# Editing a minibinder against a UspA domain

The target is a UspA domain-containing protein from Alphaproteobacteria, a member of the universal stress protein family. The binding site centres on the edge of a β-sheet and takes in the neighbouring helices and loops.

Target sequence, which may be one domain of the protein: MVIAENKRKLLVIVDDTPECRKSLRFACRRASRTQGTVLMLKVIYPADFQHWLAVEERMRQEAKDDATDLLSRLCHEIKDQWGIETESLIVEGKTDKVVMDLIDKNLDIKILVLGSASGADGPGPLVSQLVGRSSGIRIPVTVVPGDLTDDQIDELS

Starting minibinder, 67 residues long: NSLKIYFDGIITEVTPLPNGKFDYLFEWNGKYYEYIAKTYKEAFLEFAKDRGIELSDETYEFLDEFQ

The predicted pose of the binder on its target:
Amino acid sequence: MVIAENKRKLLVIVDDTPECRKSLRFACRRASRTQGTVLMLKVIYPADFQHWLAVEERMRQEAKDDATDLLSRLCHEIKDQWGIETESLIVEGKTDKVVMDLIDKNLDIKILVLGSASGADGPGPLVSQLVGRSSGIRIPVTVVPGDLTDDQIDELS
Amino acid sequence: NSLKIYFDGIITEVTPLPNGKFDYLFEWNGKYYEYIAKTYKEAFLEFAKDRGIELSDETYEFLDEFQ
């Protein structure tokens, strides 16, 4: 049994971008070295359906199916590459609120890992929302640049 | 293209050095403080000591995650 309910968790917000692969690599290497786990969070935005006056159940289900497929692929790849188990969670909502609520309710989440786009200037909108003067996020937020090589990530994790 | 850590109102830029150490550049209250250390924990503790910052037990717990 490799699942431990008390293990320290690194929270990663996932999508289907190359930048996400870099942040996942950082998190997985850190978790492997510290005997922690990775919690992968996929957030489905209500704004992804903004052309509808009300969200169609079929479109919501398709978004959930796509998120499930993404998380399954990532889970398989992580197990193959680093031999660690991951947890997956799909949540509808605004990302900053979803993340803050999850952290508040799960004290085992110790680090939030985010990626940033290559050539990005300054922190992204999500980082600004989470570490802004009124938010008070209580755990460290690590931002992994998307243009780091795998060797550079390995050196830092 | 540096890794950045946002924690406790402090922004830290992390740069690897050739000898297995890291250059930690802390930004706090609009000022910058540079430390060379093997780990984030070492650098952060020295920064806090130099600035007279008292750390909570919760902060010490989180620093162990960044070794």

All structures and binding effects here are computed rather than measured, so they may be mistaken.

In the starting model, the binder's first strand pairs with the target's sheet, with backbone hydrogen bonds from binder K4 and Y6 to target V143 and V141. The binder's second helix lies over target K110, I111 and P140, while its second and third strands reach target L156. Each mutant is built on the current lead, the best design so far, and compared with it. Edits always refer to binder residues.

## The pairing strand

The first mutant is L3F+Y6T, and its predicted binding is far weaker. In the starting design, binder L3 rests against target F26, T142 and L156, and binder Y6 covers target V127, V131 and V143. The mutant cannot be placed reliably on the target, so its contacts are unknown. Phenylalanine may crowd the first patch, or threonine may be too short to cover the second, but the two effects cannot be separated.

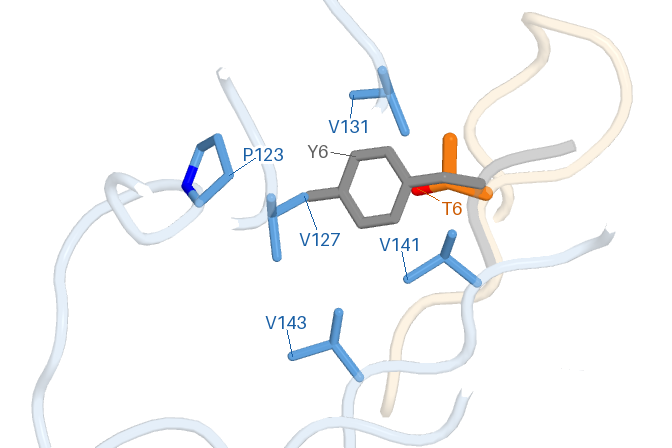
Y6T overlaid on the earlier design's pose, with the old side chain in gray, the new one in orange, and target residues including V127, V131 and V143 in blue. Dashes in these pictures mark polar contacts in a single prediction; some don't hold up in repeat predictions, and the text doesn't count them.

L3D+Y6W also makes predicted binding much weaker. The same contacts are at stake, and again no trustworthy complex emerges. Aspartate would put a charge in a largely nonpolar spot, and tryptophan may not fit where tyrosine does. Either could be responsible, and the starting design remains the current lead.

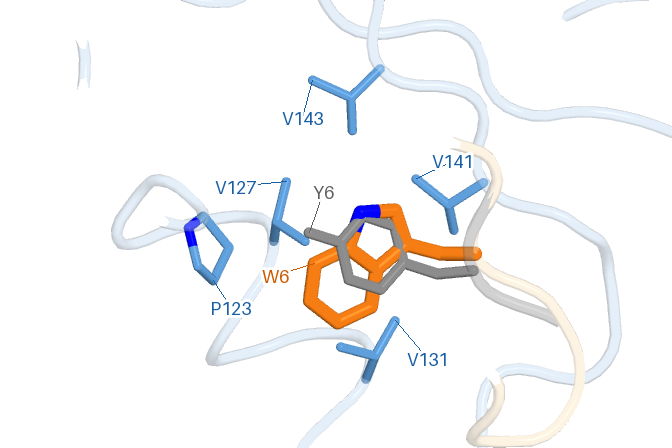
Y6W overlaid on the earlier design's pose, beside target P123, V127, V131, V141 and V143.

## The second helix and the N-terminus

With F66W, predicted binding is about the same. Tryptophan keeps phenylalanine's contacts with target I111 and P140, reaches T142, and hydrogen bonds through its backbone to target R30. Binder N1 also engages target D147. Meanwhile, binder E58 and E61 lose their salt bridges to target R138 and K110, and binder F62 leaves K110. The gains and losses may cancel, and the edit is not kept.

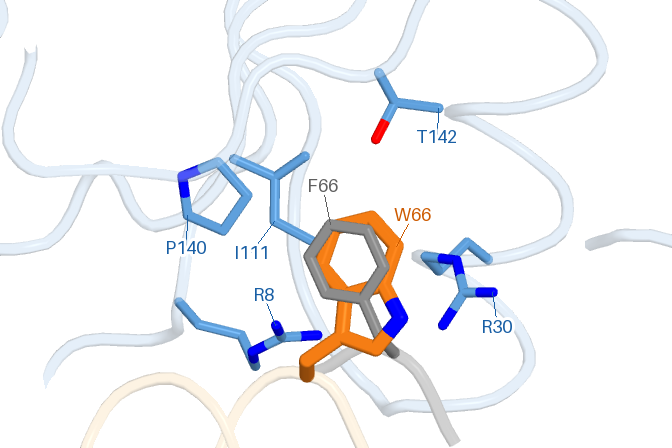
F66W with target R30, I111, P140 and T142.

N1Q leaves predicted binding essentially unchanged. Both amide side chains only graze target P145, D147 and L148, so the extra length seems to offer little. The salt bridge from binder E61 to target K110 disappears without evident cost. The current lead keeps N1.

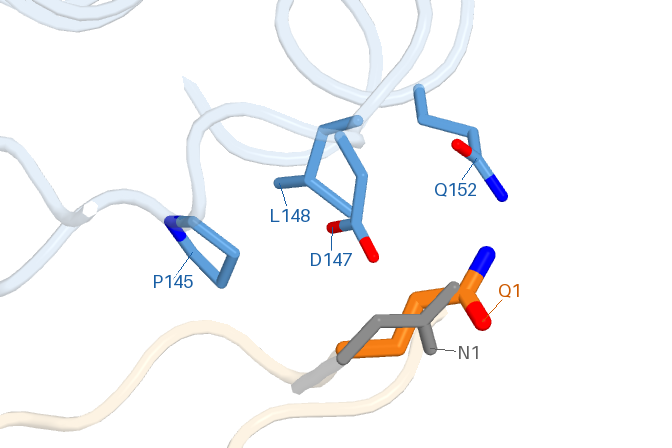
N1Q near target P145, D147 and L148.

F62T gives stronger predicted binding. Phenylalanine lies against target K110, I139 and P140, whereas threonine keeps only P140, and binder E61 loses its bridge to K110. These contacts do not explain the gain. One possibility is that the ring is bulkier than this spot comfortably allows. The mutant becomes the current lead.

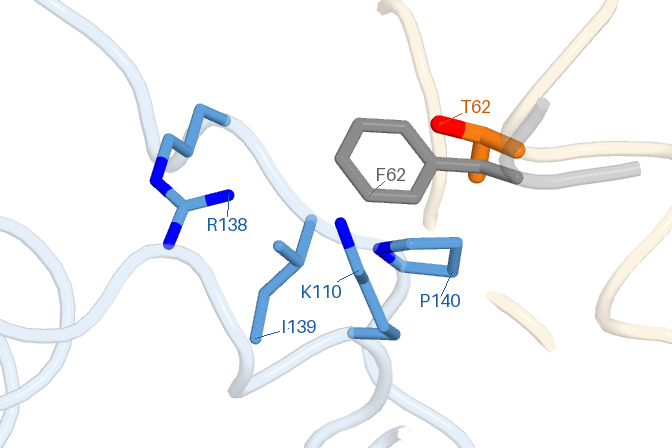
F62T with target K110, R138, I139 and P140.

## The face of the binder's sheet

Predicted binding holds steady with P16R. Proline sits against target E155 and L156, while arginine instead hydrogen bonds to the E155 backbone, and binder V14 loses touch with L156. This looks like an even trade of nonpolar contact for a polar bond, and P16 stays.

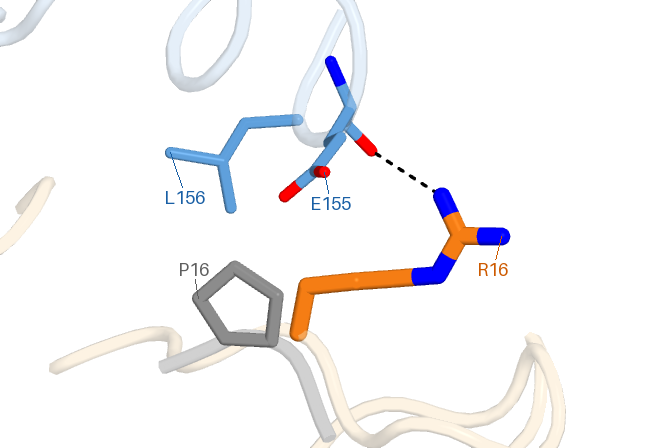
P16R beside target E155 and L156.

The pair F7W+F22L strengthens predicted binding. Binder W7 lies on target I139 and P140 just as F7 did, while the smaller L22 only skims target E155 and L156, where F22 made fuller contact. Elsewhere, binder E65 gains a hydrogen bond to target T34, and the backbone of binder Q67 gains one to target R30. The broader indole ring may cover its nonpolar patch better, but neither edit is tested alone. Both join F62T in the current lead.

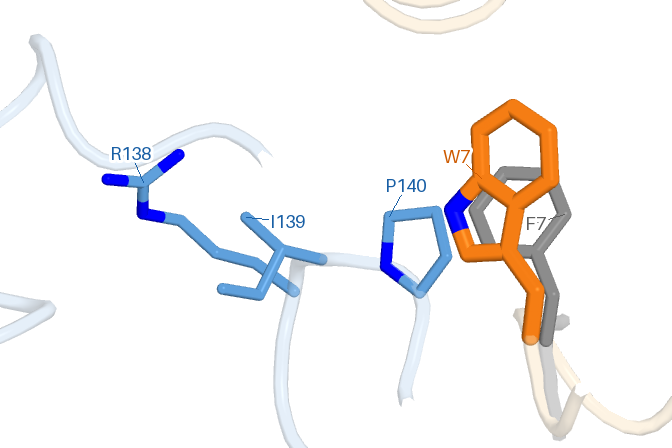
F7W with target R138, I139 and P140.

## Around target K110 and P140

E61F weakens predicted binding. In the current lead, the glutamate makes only glancing contact with target K110, and phenylalanine finds no lasting partner. The losses appear elsewhere: binder W7 leaves target I139, binder E58 loses its bridge to target R138, and binder E65 loses its hydrogen bond to target T34. A large nonpolar ring in this charged neighbourhood may disturb how the helix sits. The edit is dropped.

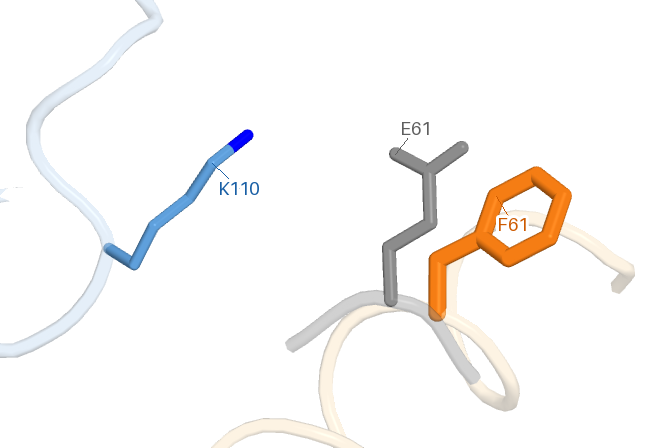
E61F near target K110.

For I5W, predicted binding is far weaker. Isoleucine only brushes target P140, V141 and T142, yet with tryptophan the binder has no dependable position on the target. Position 5 lies between the residues that pair with the target strand, so extra bulk could obstruct that pairing or upset the binder's own fold. Light contact need not mean spare room, and I5 is retained.

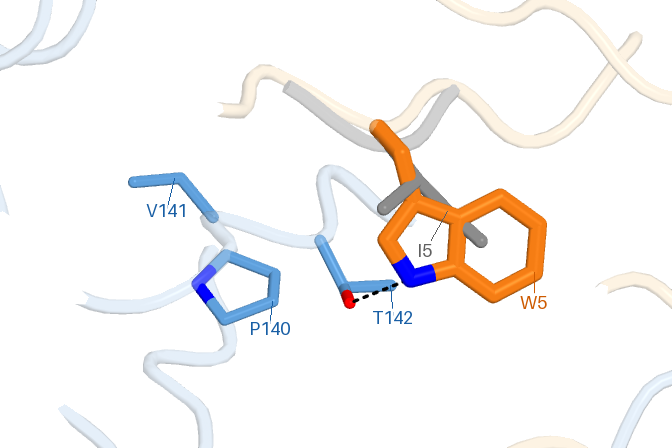
I5W overlaid on the earlier design's pose, with target P140, V141 and T142.

F66R sharply weakens predicted binding. Phenylalanine rests on target I111 and P140, but arginine holds no consistent contact, and the binder shifts. Binder N1 comes off target P145, binder E65 stops packing against target R8, and the bridge from binder E58 to target R138 breaks. Since tryptophan was tolerated here, the patch probably needs a large nonpolar surface that a charged side chain cannot supply. F66 stays.

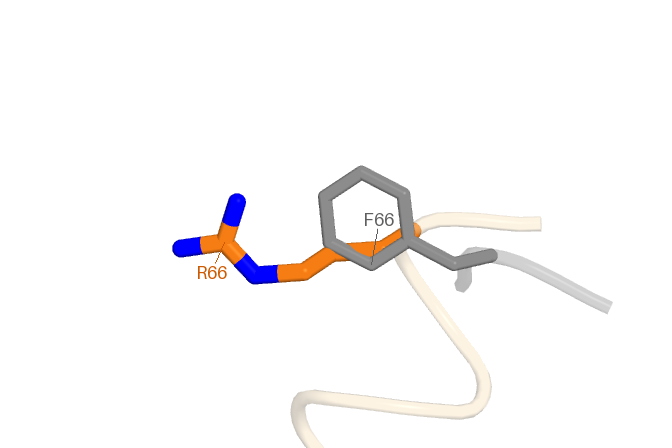
F66R with the old binder overlaid on the new pose and no target residue close enough to draw.

## The first strand and its leading loop

With L3K, predicted binding is much weaker. Leucine nestles among target F26, T142 and L156, while the lysine mutant yields no reliable bound structure. The cost of burying a charge is a likely cause, and could apply to the earlier aspartate too. This single edit shows that position 3 matters in its own right, and the leucine remains.

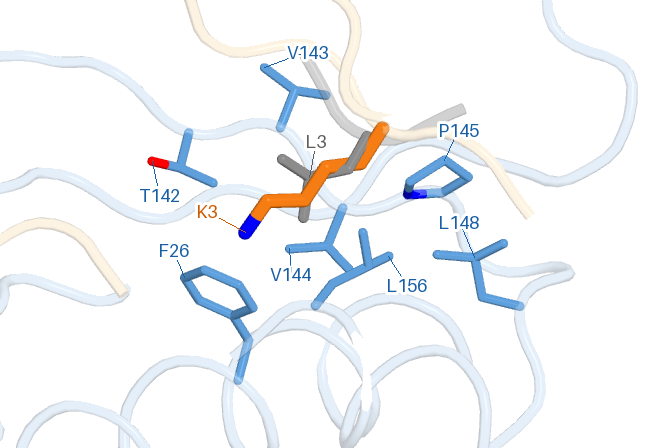
L3K overlaid on the earlier design's pose, among target residues including F26, T142 and L156.

S2T makes no appreciable difference to predicted binding. Serine and threonine both sit at the fringe of target V143 and P145, where the added methyl group finds nothing new to touch. The edit is not carried forward.

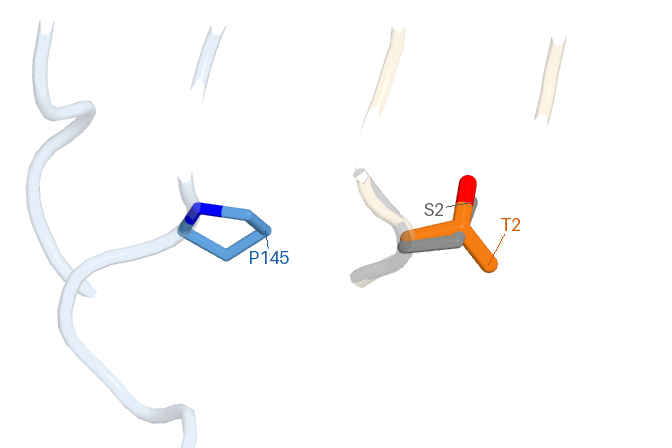
S2T beside target P145.

Y6R+E58Y leaves predicted binding far weaker. In the current lead, binder Y6 spreads over target P123, V127, V131 and V143, and binder E58 pairs with target R138. The mutant's placement is too uncertain to read new contacts. Arginine seems poorly suited to a valine-rich patch, and F66W lost the E58 bridge without net harm, so suspicion falls on Y6R. That remains an inference, and neither edit is kept.

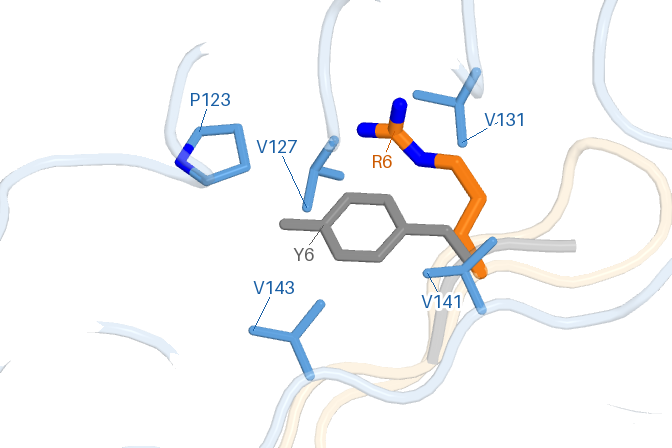
Y6R overlaid on the earlier design's pose, with target P123, V127, V131, V141 and V143.

Predicted binding stays level with S2R. Like serine, arginine hardly meets target V143 and P145. Its tolerance here, one residue from L3, suggests that this side chain can point into solvent. The current lead keeps S2.

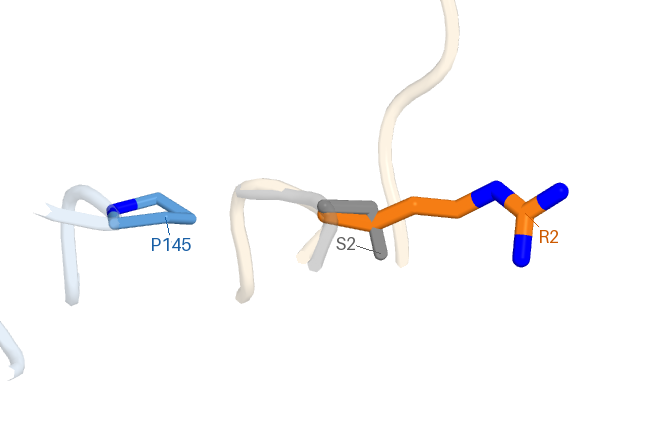
S2R beside target P145.

## The binder's C-terminus

E65M makes predicted binding stronger. Glutamate lies against target R8, T34, K110 and I111, with a salt bridge to R8 and a hydrogen bond to T34. Methionine gives up those polar bonds and settles against target R8, K9, L10 and K110, keeping the backbone hydrogen bond to R30. Its flexible, nonpolar side chain plausibly suits the leucine and the hydrocarbon stems of the basic residues. Target R8 also finds new partners in the backbone of binder E61 and the carboxylate of binder D64, which may make up for the lost bridge. E65M joins the current lead.

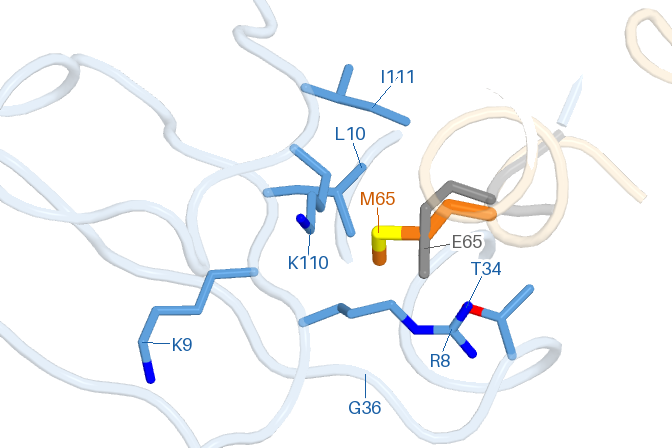
E65M among target R8, K9, L10, T34, K110 and I111.

Q67M has little effect on predicted binding. Both glutamine and methionine hydrogen bond to target R30 through the backbone, which the edit does not alter. It is not adopted.

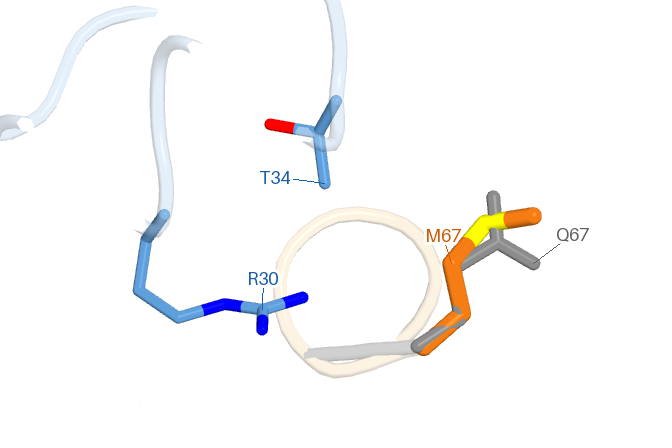
Q67M with target R30 and T34.

With Q67A, predicted binding is again about the same. Even alanine preserves the backbone bond to target R30, suggesting that the side chain contributes little. Q67 stays.

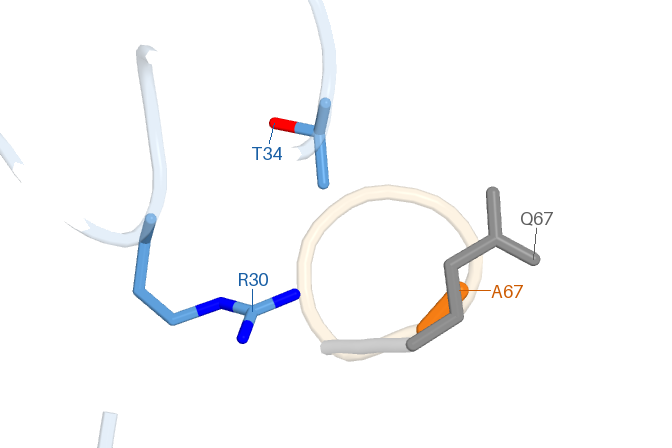
Q67A with target R30 and T34.

D64M leaves predicted binding roughly where it was. Aspartate's salt bridge with target R8 gives way to methionine packing against that residue. Binder E61 moves its salt bridge from target K110 to R8, while binder T62 and P16 gain contact with target K110 and E155, respectively. The rearrangement appears to balance out, and D64 is retained.

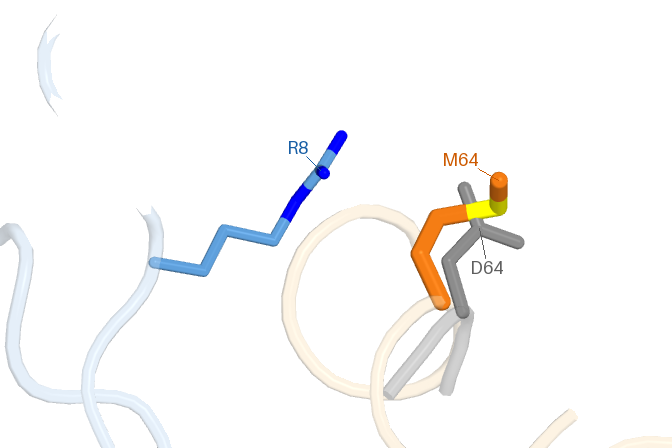
D64M beside target R8.

## The whole interface

The best design overall carries F7W+F22L+F62T+E65M, and its predicted binding is far stronger than that of the starting design, with a confidently modelled interface.

Final sequence: NSLKIYWDGIITEVTPLPNGKLDYLFEWNGKYYEYIAKTYKEAFLEFAKDRGIELSDETYETLDMFQ

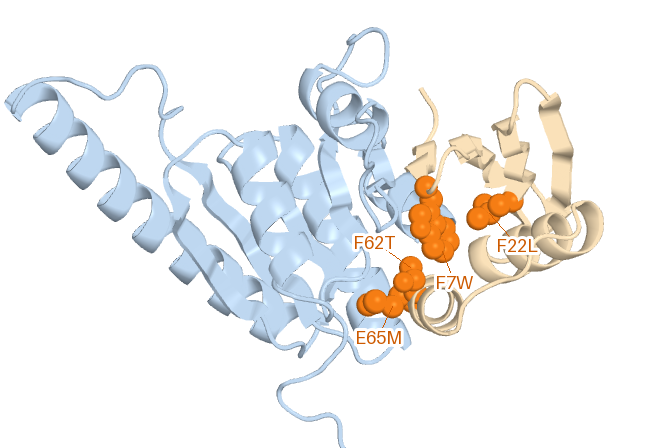
The final complex, with the target in pale blue, the binder in pale orange, and the side chains changed by F7W+F22L+F62T+E65M as orange spheres.

The predictions favor a binder strand that pairs through its backbone with target V141 and V143 and covers the nonpolar patches alongside. That means leucine at binder position 3, against target F26 and L156, a side chain of isoleucine's modest size at 5, and tyrosine at 6, although its replacements were only tested in pairs. Position 7 suits an aromatic ring over target I139 and P140, with tryptophan favored together with leucine at 22.

On the binder's helix, the predictions favor a small threonine at 62, a flexible, nonpolar methionine at 65, and an aromatic ring at 66 over target I111 and P140. Binder positions 1, 2, 16, 64 and 67 tolerate the edits tried without gaining from them, and several salt bridges at the rim appear replaceable. The changes to avoid, as modelled, are a charge at 3 or 66, a bulky ring at 5, and phenylalanine in place of the glutamate at 61.